# Editing a minibinder against the bacterial mRNA interferase YafQ

Target, YafQ: MPRTADYTKDFLKDWERLSRSGRYDMYRLKHAMLLLIANDTPLGAEWLDHPLKGDWENFRECHIGGDFLLIYKLSSSSKISQIIFVRAGTHSELFD

Starting binder: DKTLKLLEEHGFEEANPELFKFAKKLASPEGKKLSKKEKLKLKDEAAEKVSDKEKSTVNMLLLIFTDIPVKKYGKAGRSTKEVIEEERKENQ

Backbone model:
Amino acid sequence: MPRTADYTKDFLKDWERLSRSGRYDMYRLKHAMLLLIANDTPLGAEWLDHPLKGDWENFRECHIGGDFLLIYKLSSSSKISQIIFVRAGTHSELFD
Amino acid sequence: DKTLKLLEEHGFEEANPELFKFAKKLASPEGKKLSKKEKLKLKDEAAEKVSDKEKSTVNMLLLIFTDIPVKKYGKAGRSTKEVIEEERKENQ
């Protein structure tokens, strides 16, 4: 089942920063996002997709390439399949 | 177009025909030639044809296929901190 999708205002700031930089593979980011929106199956192993801990409990991250990460949240309700894209950037940018 | 084929392969067209039609138009040669203003008009037209909960997905498809962000305010323009706090409250 495809998911409904939304993004945070922080995600848009990240998107604009990453796009302006020109150093990040935005096509691969878009590819990961489309896979996550298109159905509710887990990403393939190549994305290193996993849950986060602590303050990020119930959020997930996957690896777009190198140190380039995507943080997202899935709905906890099976009646509504939703994804929220929360942050994108390097590990330092997202956690420091 | 590889991105459009991902949506086809996962049954997106049958589940969300108006969303798929919008994505297909943006991905087409004709859609790629459209101005930013014209692409935003297509986004508004697609949003009128879908349910309220699907309107955010229209904005997402616009971002993915065109890099054009739709800025949001209020509840739809949540910060990371607000999403974290909301998820903690929803744990029942």

The 92-residue binder lay across a broad site. Its helix 1 met the target helix bearing H31 and L34, while helix 5 reached from that helix to the target strand at A5 to Y7. A long binder loop passed target K9, L12 and W15, and helix 6 lay against target D10, W56 and F59.

All structures and shifts in binding described here came from computation, not experiment. Each round edited the template, meaning the best design up to that point.

## Helix 6 and its approach

Round 1 combined T80A and E87D in helix 6. Binder T80 had hydrogen-bonded to target D10 and rested on W56 and V86, while binder E87 formed a salt bridge with target K73. Predicted binding improved, and both edits entered the template. A80 kept a backbone hydrogen bond to target D10 and settled against D10 and R87. D87 preserved the salt bridge and added a hydrogen bond to target N58. Shorter side chains may have seated the helix better, though neither edit was tested alone.

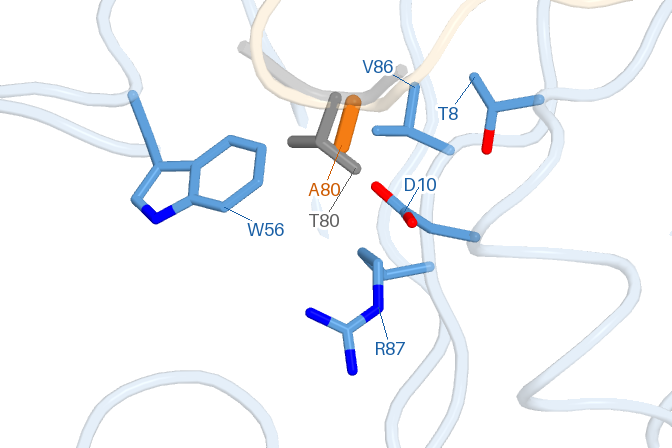
T80A, with the old side chain in gray, the new one in orange, and target T8, D10, W56, V86 and R87 in blue. Here and below, any dashes link polar atoms that lie close in one sampled model; the text follows the consensus of the predictions, so the two can differ.

Round 2 tried S79T just before helix 6, where the serine only grazed target T8, K9 and D10. Predicted binding was essentially unchanged, so S79 stayed. Threonine brushed the same residues, its extra methyl group apparently finding little to rest on.

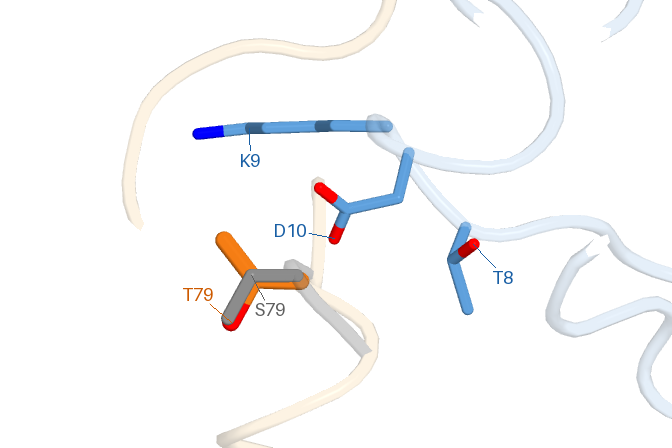
S79T beside target T8, K9 and D10.

Round 3 paired S56I with A80R. Binder S56, in helix 5, had hydrogen-bonded to the backbone of target A5 and touched D6, while A80 sat against target D10 and R87. The pair reduced predicted binding and was dropped. I56 still touched target D6 but lacked the hydrogen bond, and R80 left target D10 for W56 and the D55 backbone. Binder T57 lost its backbone pairing with target A5, among other shifts. Either the missing hydroxyl or the bulky arginine could have been responsible.

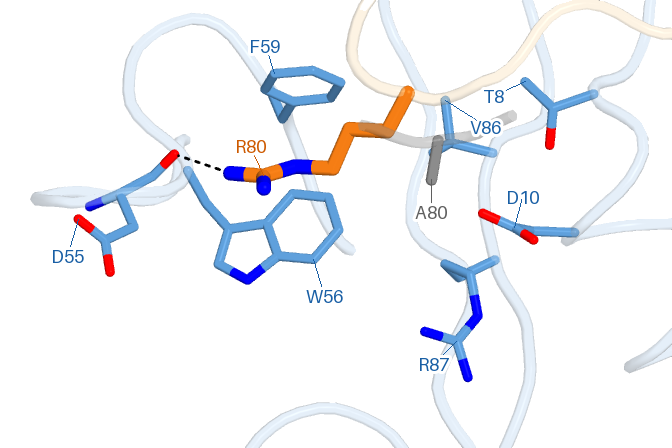
A80R with target D10, D55, W56, F59 and R87.

## Along the target's helices

Round 4 made L6I in helix 1, where the leucine lay against target H31 and L34. This improved predicted binding, and I6 was carried forward. Isoleucine touched the same residues, so the contacts did not explain the gain, although its different branching may have fitted the surface more closely.

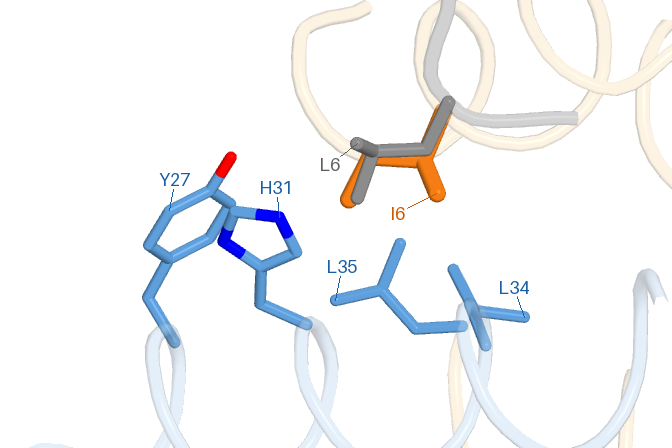
L6I facing target Y27, H31, L34 and L35.

Round 5 introduced I64W in helix 5. The isoleucine had nestled among target K30, M33 and L34, with a backbone hydrogen bond to K30. Predicted binding was sharply reduced, and the template kept I64. Tryptophan retained those contacts and also reached target W15 and I37, but its neighbors paid a price. Binder M60 lost target D6, binder L63 lost target Y7, and binder D67 lost its salt bridge to target K30. The large ring probably wedged the surfaces apart, showing how a residue can touch more while the interface fits less well.

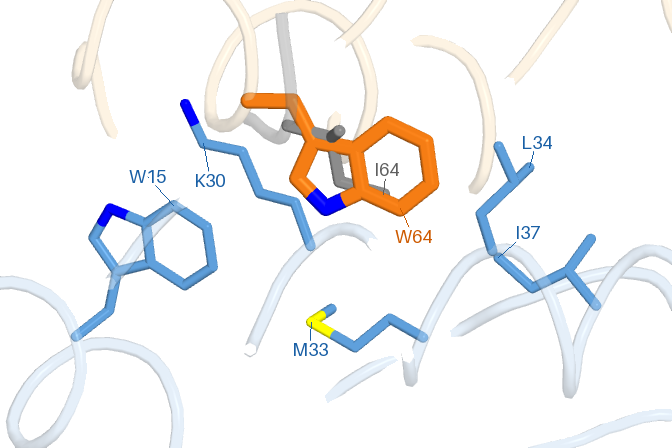
I64W among target W15, K30, M33, L34 and I37.

Round 6 joined H10M in helix 1 with K53H in helix 5. In the template, H10 touched target L35 and K53 touched target I80. With predicted binding about the same, neither edit was kept. Both contacts survived, while M10 also reached target A38 and H53 reached target T4, additions that were perhaps too peripheral to matter.

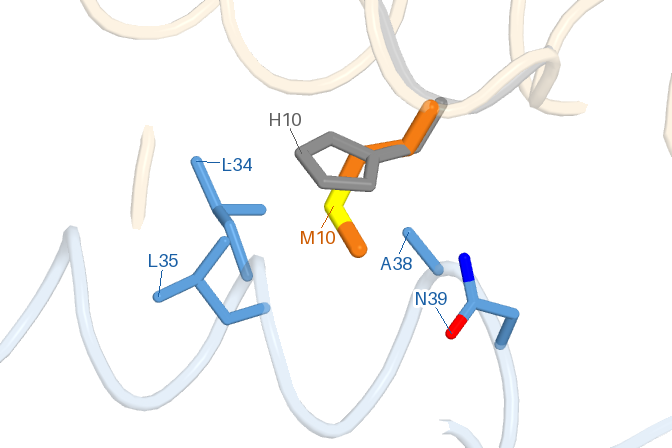
H10M near target L34, L35, A38 and N39.

## The binder's loops and neighboring helices

Round 7 tested D67I and R88K. Binder D67, in the long loop, had made a hydrogen bond to target W15 and a salt bridge to K30, while R88 in helix 6 paired with target D55. Predicted binding was reduced, and both edits were discarded. I67 scarcely reached the old partners, K88 held no lasting contact, and binder M60 slipped off target D6. Isoleucine cannot replace a carboxylate's polar bonds, a plausible cause, though this round could not separate the two edits.

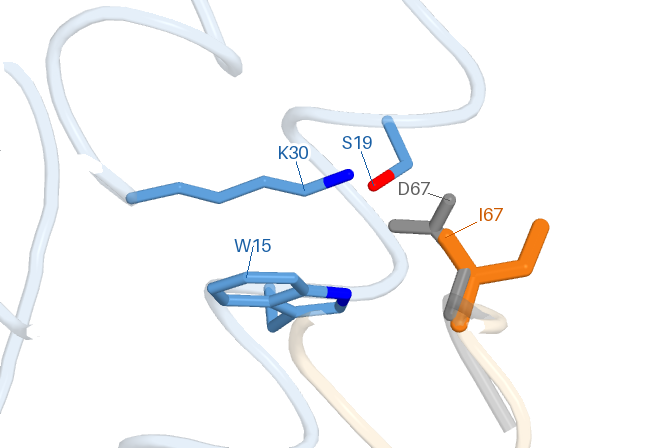
D67I with target W15, S19 and K30.

Round 8 made two loop edits, F12I and S79L. F12 had leaned on target A38, and S79 skimmed target T8 to D10. There was no clear change in predicted binding, and the template stood. I12 touched target P2 and A38, and L79 met target K9. Binder H10 gained a hydrogen bond to target D40 while binder T3 lost target L34, so gains and losses may have cancelled.

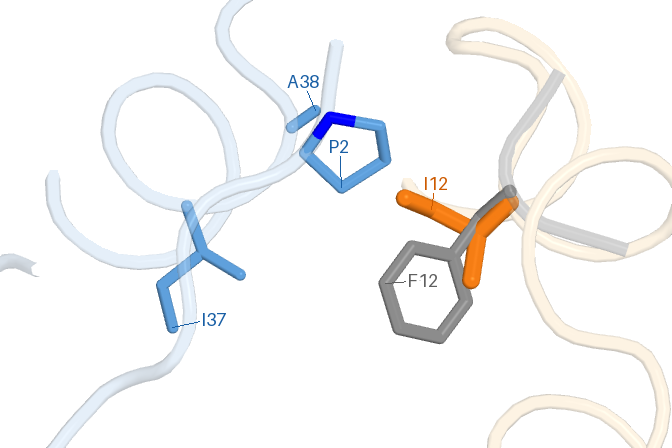
F12I beside target P2, I37 and A38.

Round 9 brought together R78K and D87Q. R78 had bonded backbone to backbone with target K9, while D87 engaged target N58, F59 and K73. Predicted binding held level, and neither edit was adopted. K78 kept the backbone bond, which needs no particular side chain. Q87 gave up the salt bridge and the hydrogen bond to target N58, but a hydrogen bond to target K73 may have compensated.

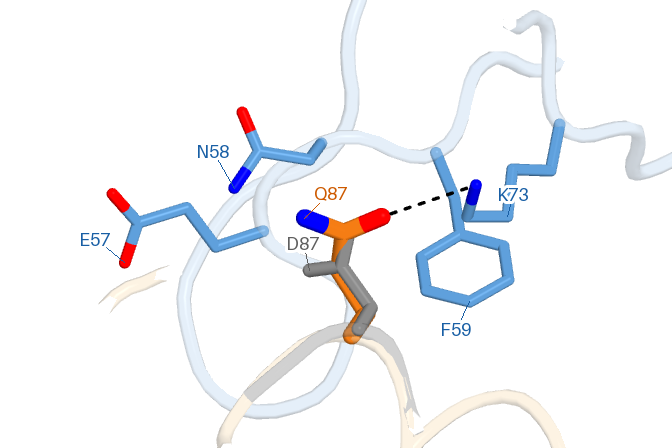
D87Q with target E57, N58, F59 and K73.

In round 10, G77Y replaced a loop glycine that hardly touched target K9. Predicted binding was about the same, so glycine remained. Tyrosine hydrogen-bonded to target Y7 and lay against Y7, K9 and L12. The contacts did not explain why this brought no benefit.

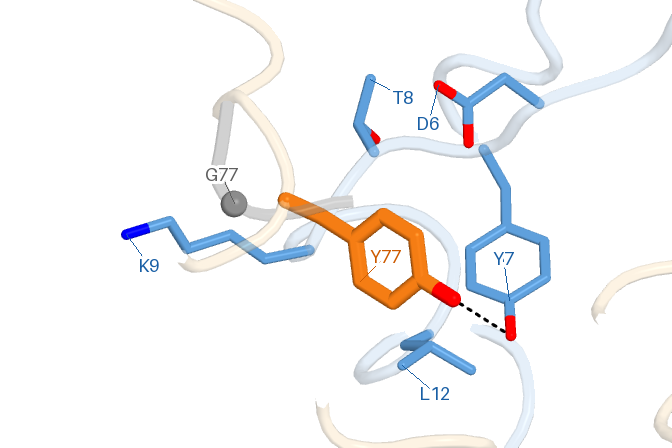
G77Y near target Y7, K9 and L12.

Round 11 made I84N in helix 6, where isoleucine rested on the aromatic target residues W56 and F59. The edit reduced predicted binding and was set aside. Asparagine touched only F59, and being short and polar, it was probably a poor cover for these rings.

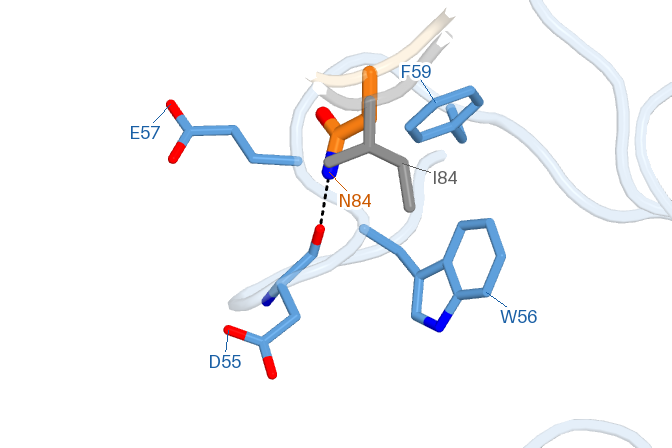
I84N facing target D55, W56, E57 and F59.

Round 12 combined K71L with R88K. Loop residue K71 had only brushed target L12 and E16, and R88 held its salt bridge to target D55. The pair left predicted binding unchanged and was not retained. L71 settled on target L12 and binder S79 on target K9, while K88 lost the bridge. That loss seemed tolerable, pointing to D67I as the likelier cause in round 7, unless the new packing here masked a cost.

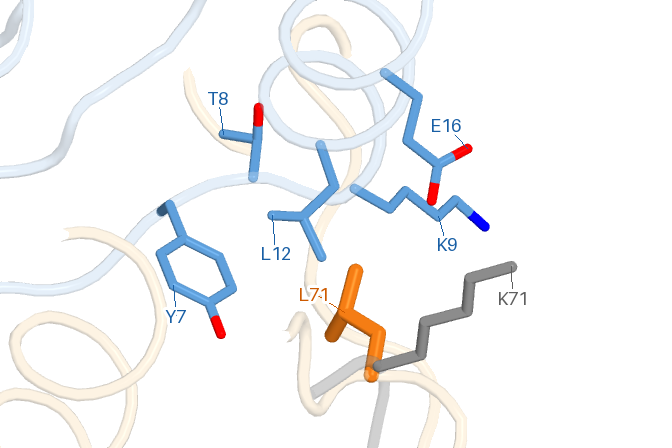
K71L with target Y7, K9, L12 and E16.

## Helix 5 and its surroundings

Round 13 tried L63V and I84R. L63 in helix 5 had contacted target Y7, L12 and W15, and I84 covered target W56 and F59. Predicted binding stayed about level, leaving the template as it was. The smaller V63 lost target Y7, and several nearby contacts shifted. R84 kept both aromatic partners and hydrogen-bonded to the target D55 backbone. Unlike asparagine, arginine has a long hydrocarbon stem, which may have stood in for isoleucine.

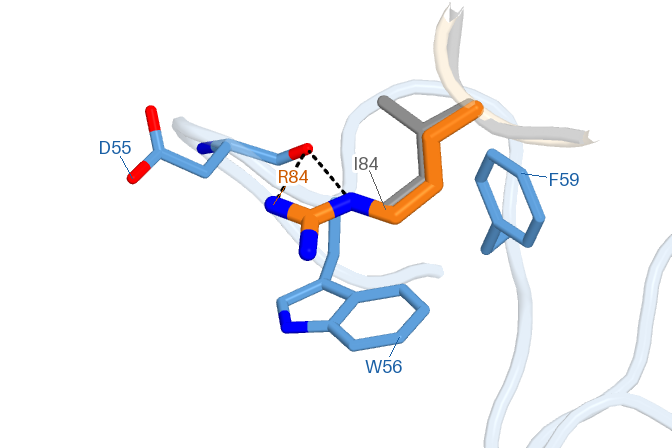
I84R beside target D55, W56 and F59.

Round 14 placed M60E and L61I in helix 5. M60 had spanned target A5, D6, Y7, M33 and F85, whereas L61 only grazed target L34. No real change in predicted binding followed, and neither edit was kept. I61 remained marginal. E60 lost target M33 and brought its negative charge near that of target D6, but a new hydrogen bond to the target Y7 backbone may have offset these costs.

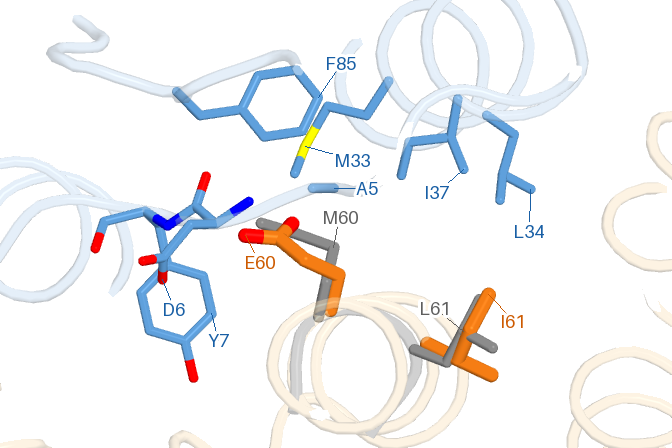
M60E and L61I with target A5, D6, Y7, M33, L34 and F85.

Round 15 tested K53Y, where the lysine touched target I80. Predicted binding was unchanged, and K53 stayed. Tyrosine met the same residue, suggesting, along with the earlier histidine, that this position had little side-chain preference.

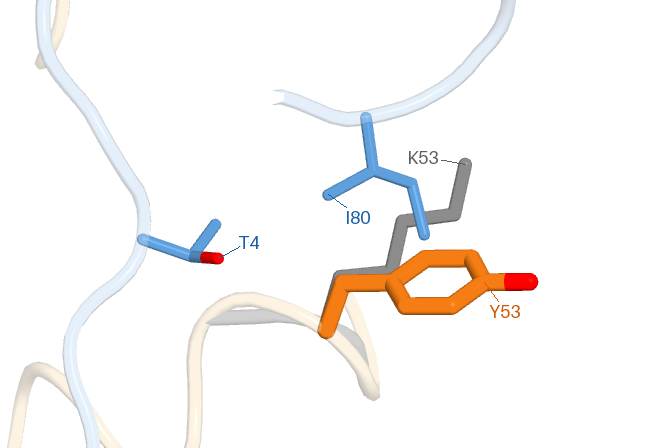
K53Y near target T4 and I80.

## Helix 1 and the long loop

Round 16 paired H10N with G77Q. H10 had rested on target L35, and G77 made only glancing contact with target K9. Predicted binding improved, and both edits were kept. N10 hydrogen-bonded to target N39, while Q77 bonded to the target Y7 backbone and lay along Y7, T8 and K9. Well-placed amides may have suited these spots better than the methionine and tyrosine tried earlier. Still, tyrosine had also bonded to target Y7 without benefit, and neither edit could be credited alone.

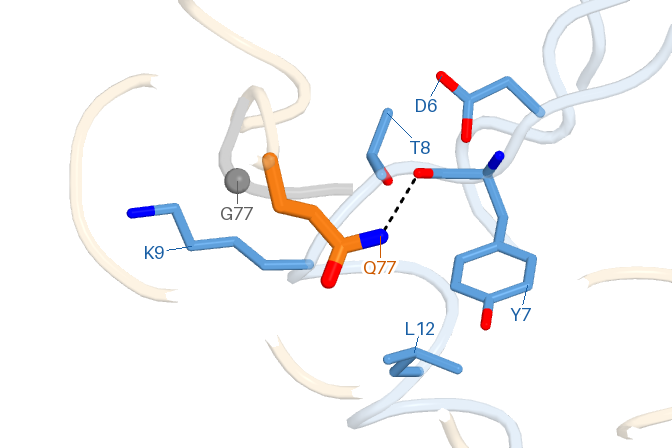
G77Q alongside target D6, Y7, T8, K9 and L12.

## The whole interface

The best design carried L6I, H10N, G77Q, T80A and E87D. Its predicted binding was greatly improved over the start, and its interface was modelled with confidence.

Final binder: DKTLKILEENGFEEANPELFKFAKKLASPEGKKLSKKEKLKLKDEAAEKVSDKEKSTVNMLLLIFTDIPVKKYGKAQRSAKEVIEEDRKENQ

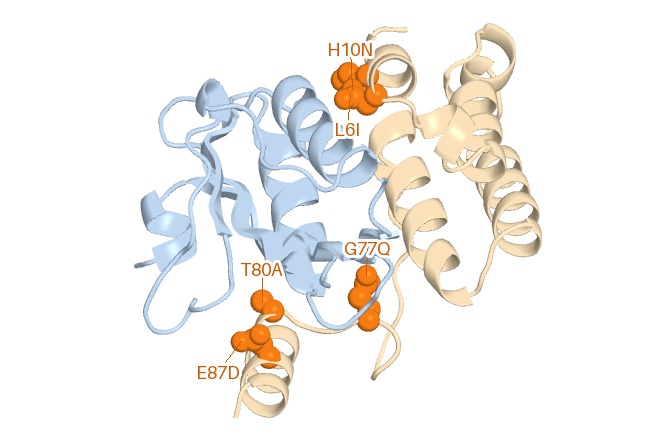
The final complex, with the target in pale blue, the binder in pale orange, and side chains that differ from the start as orange spheres.

Against YafQ, the predictions favored medium-sized hydrophobic side chains at three binder positions: I6 on target H31 and L34, I64 among target K30, M33 and L34, and I84 over target W56 and F59. Arginine was also tolerated at position 84 in a paired edit. Binder M60 and L63 filled out the center, though both could be replaced in the combinations tried.

Around this core, the predictions favored aspartates at binder positions 67 and 87, facing target K30 and K73 respectively, a small residue at 80, and amides at 10 and 77. All of these preferences rested on paired edits. Backbone hydrogen bonds from binder T57, V70 and R78 tied the design to target A5, Y7 and K9.

The clearest things to avoid were a bulky ring at binder position 64 and a short polar residue at 84, and probably also the loss of the carboxylate at 67. Added contacts at positions 53, 71 and 79 brought no predicted gain.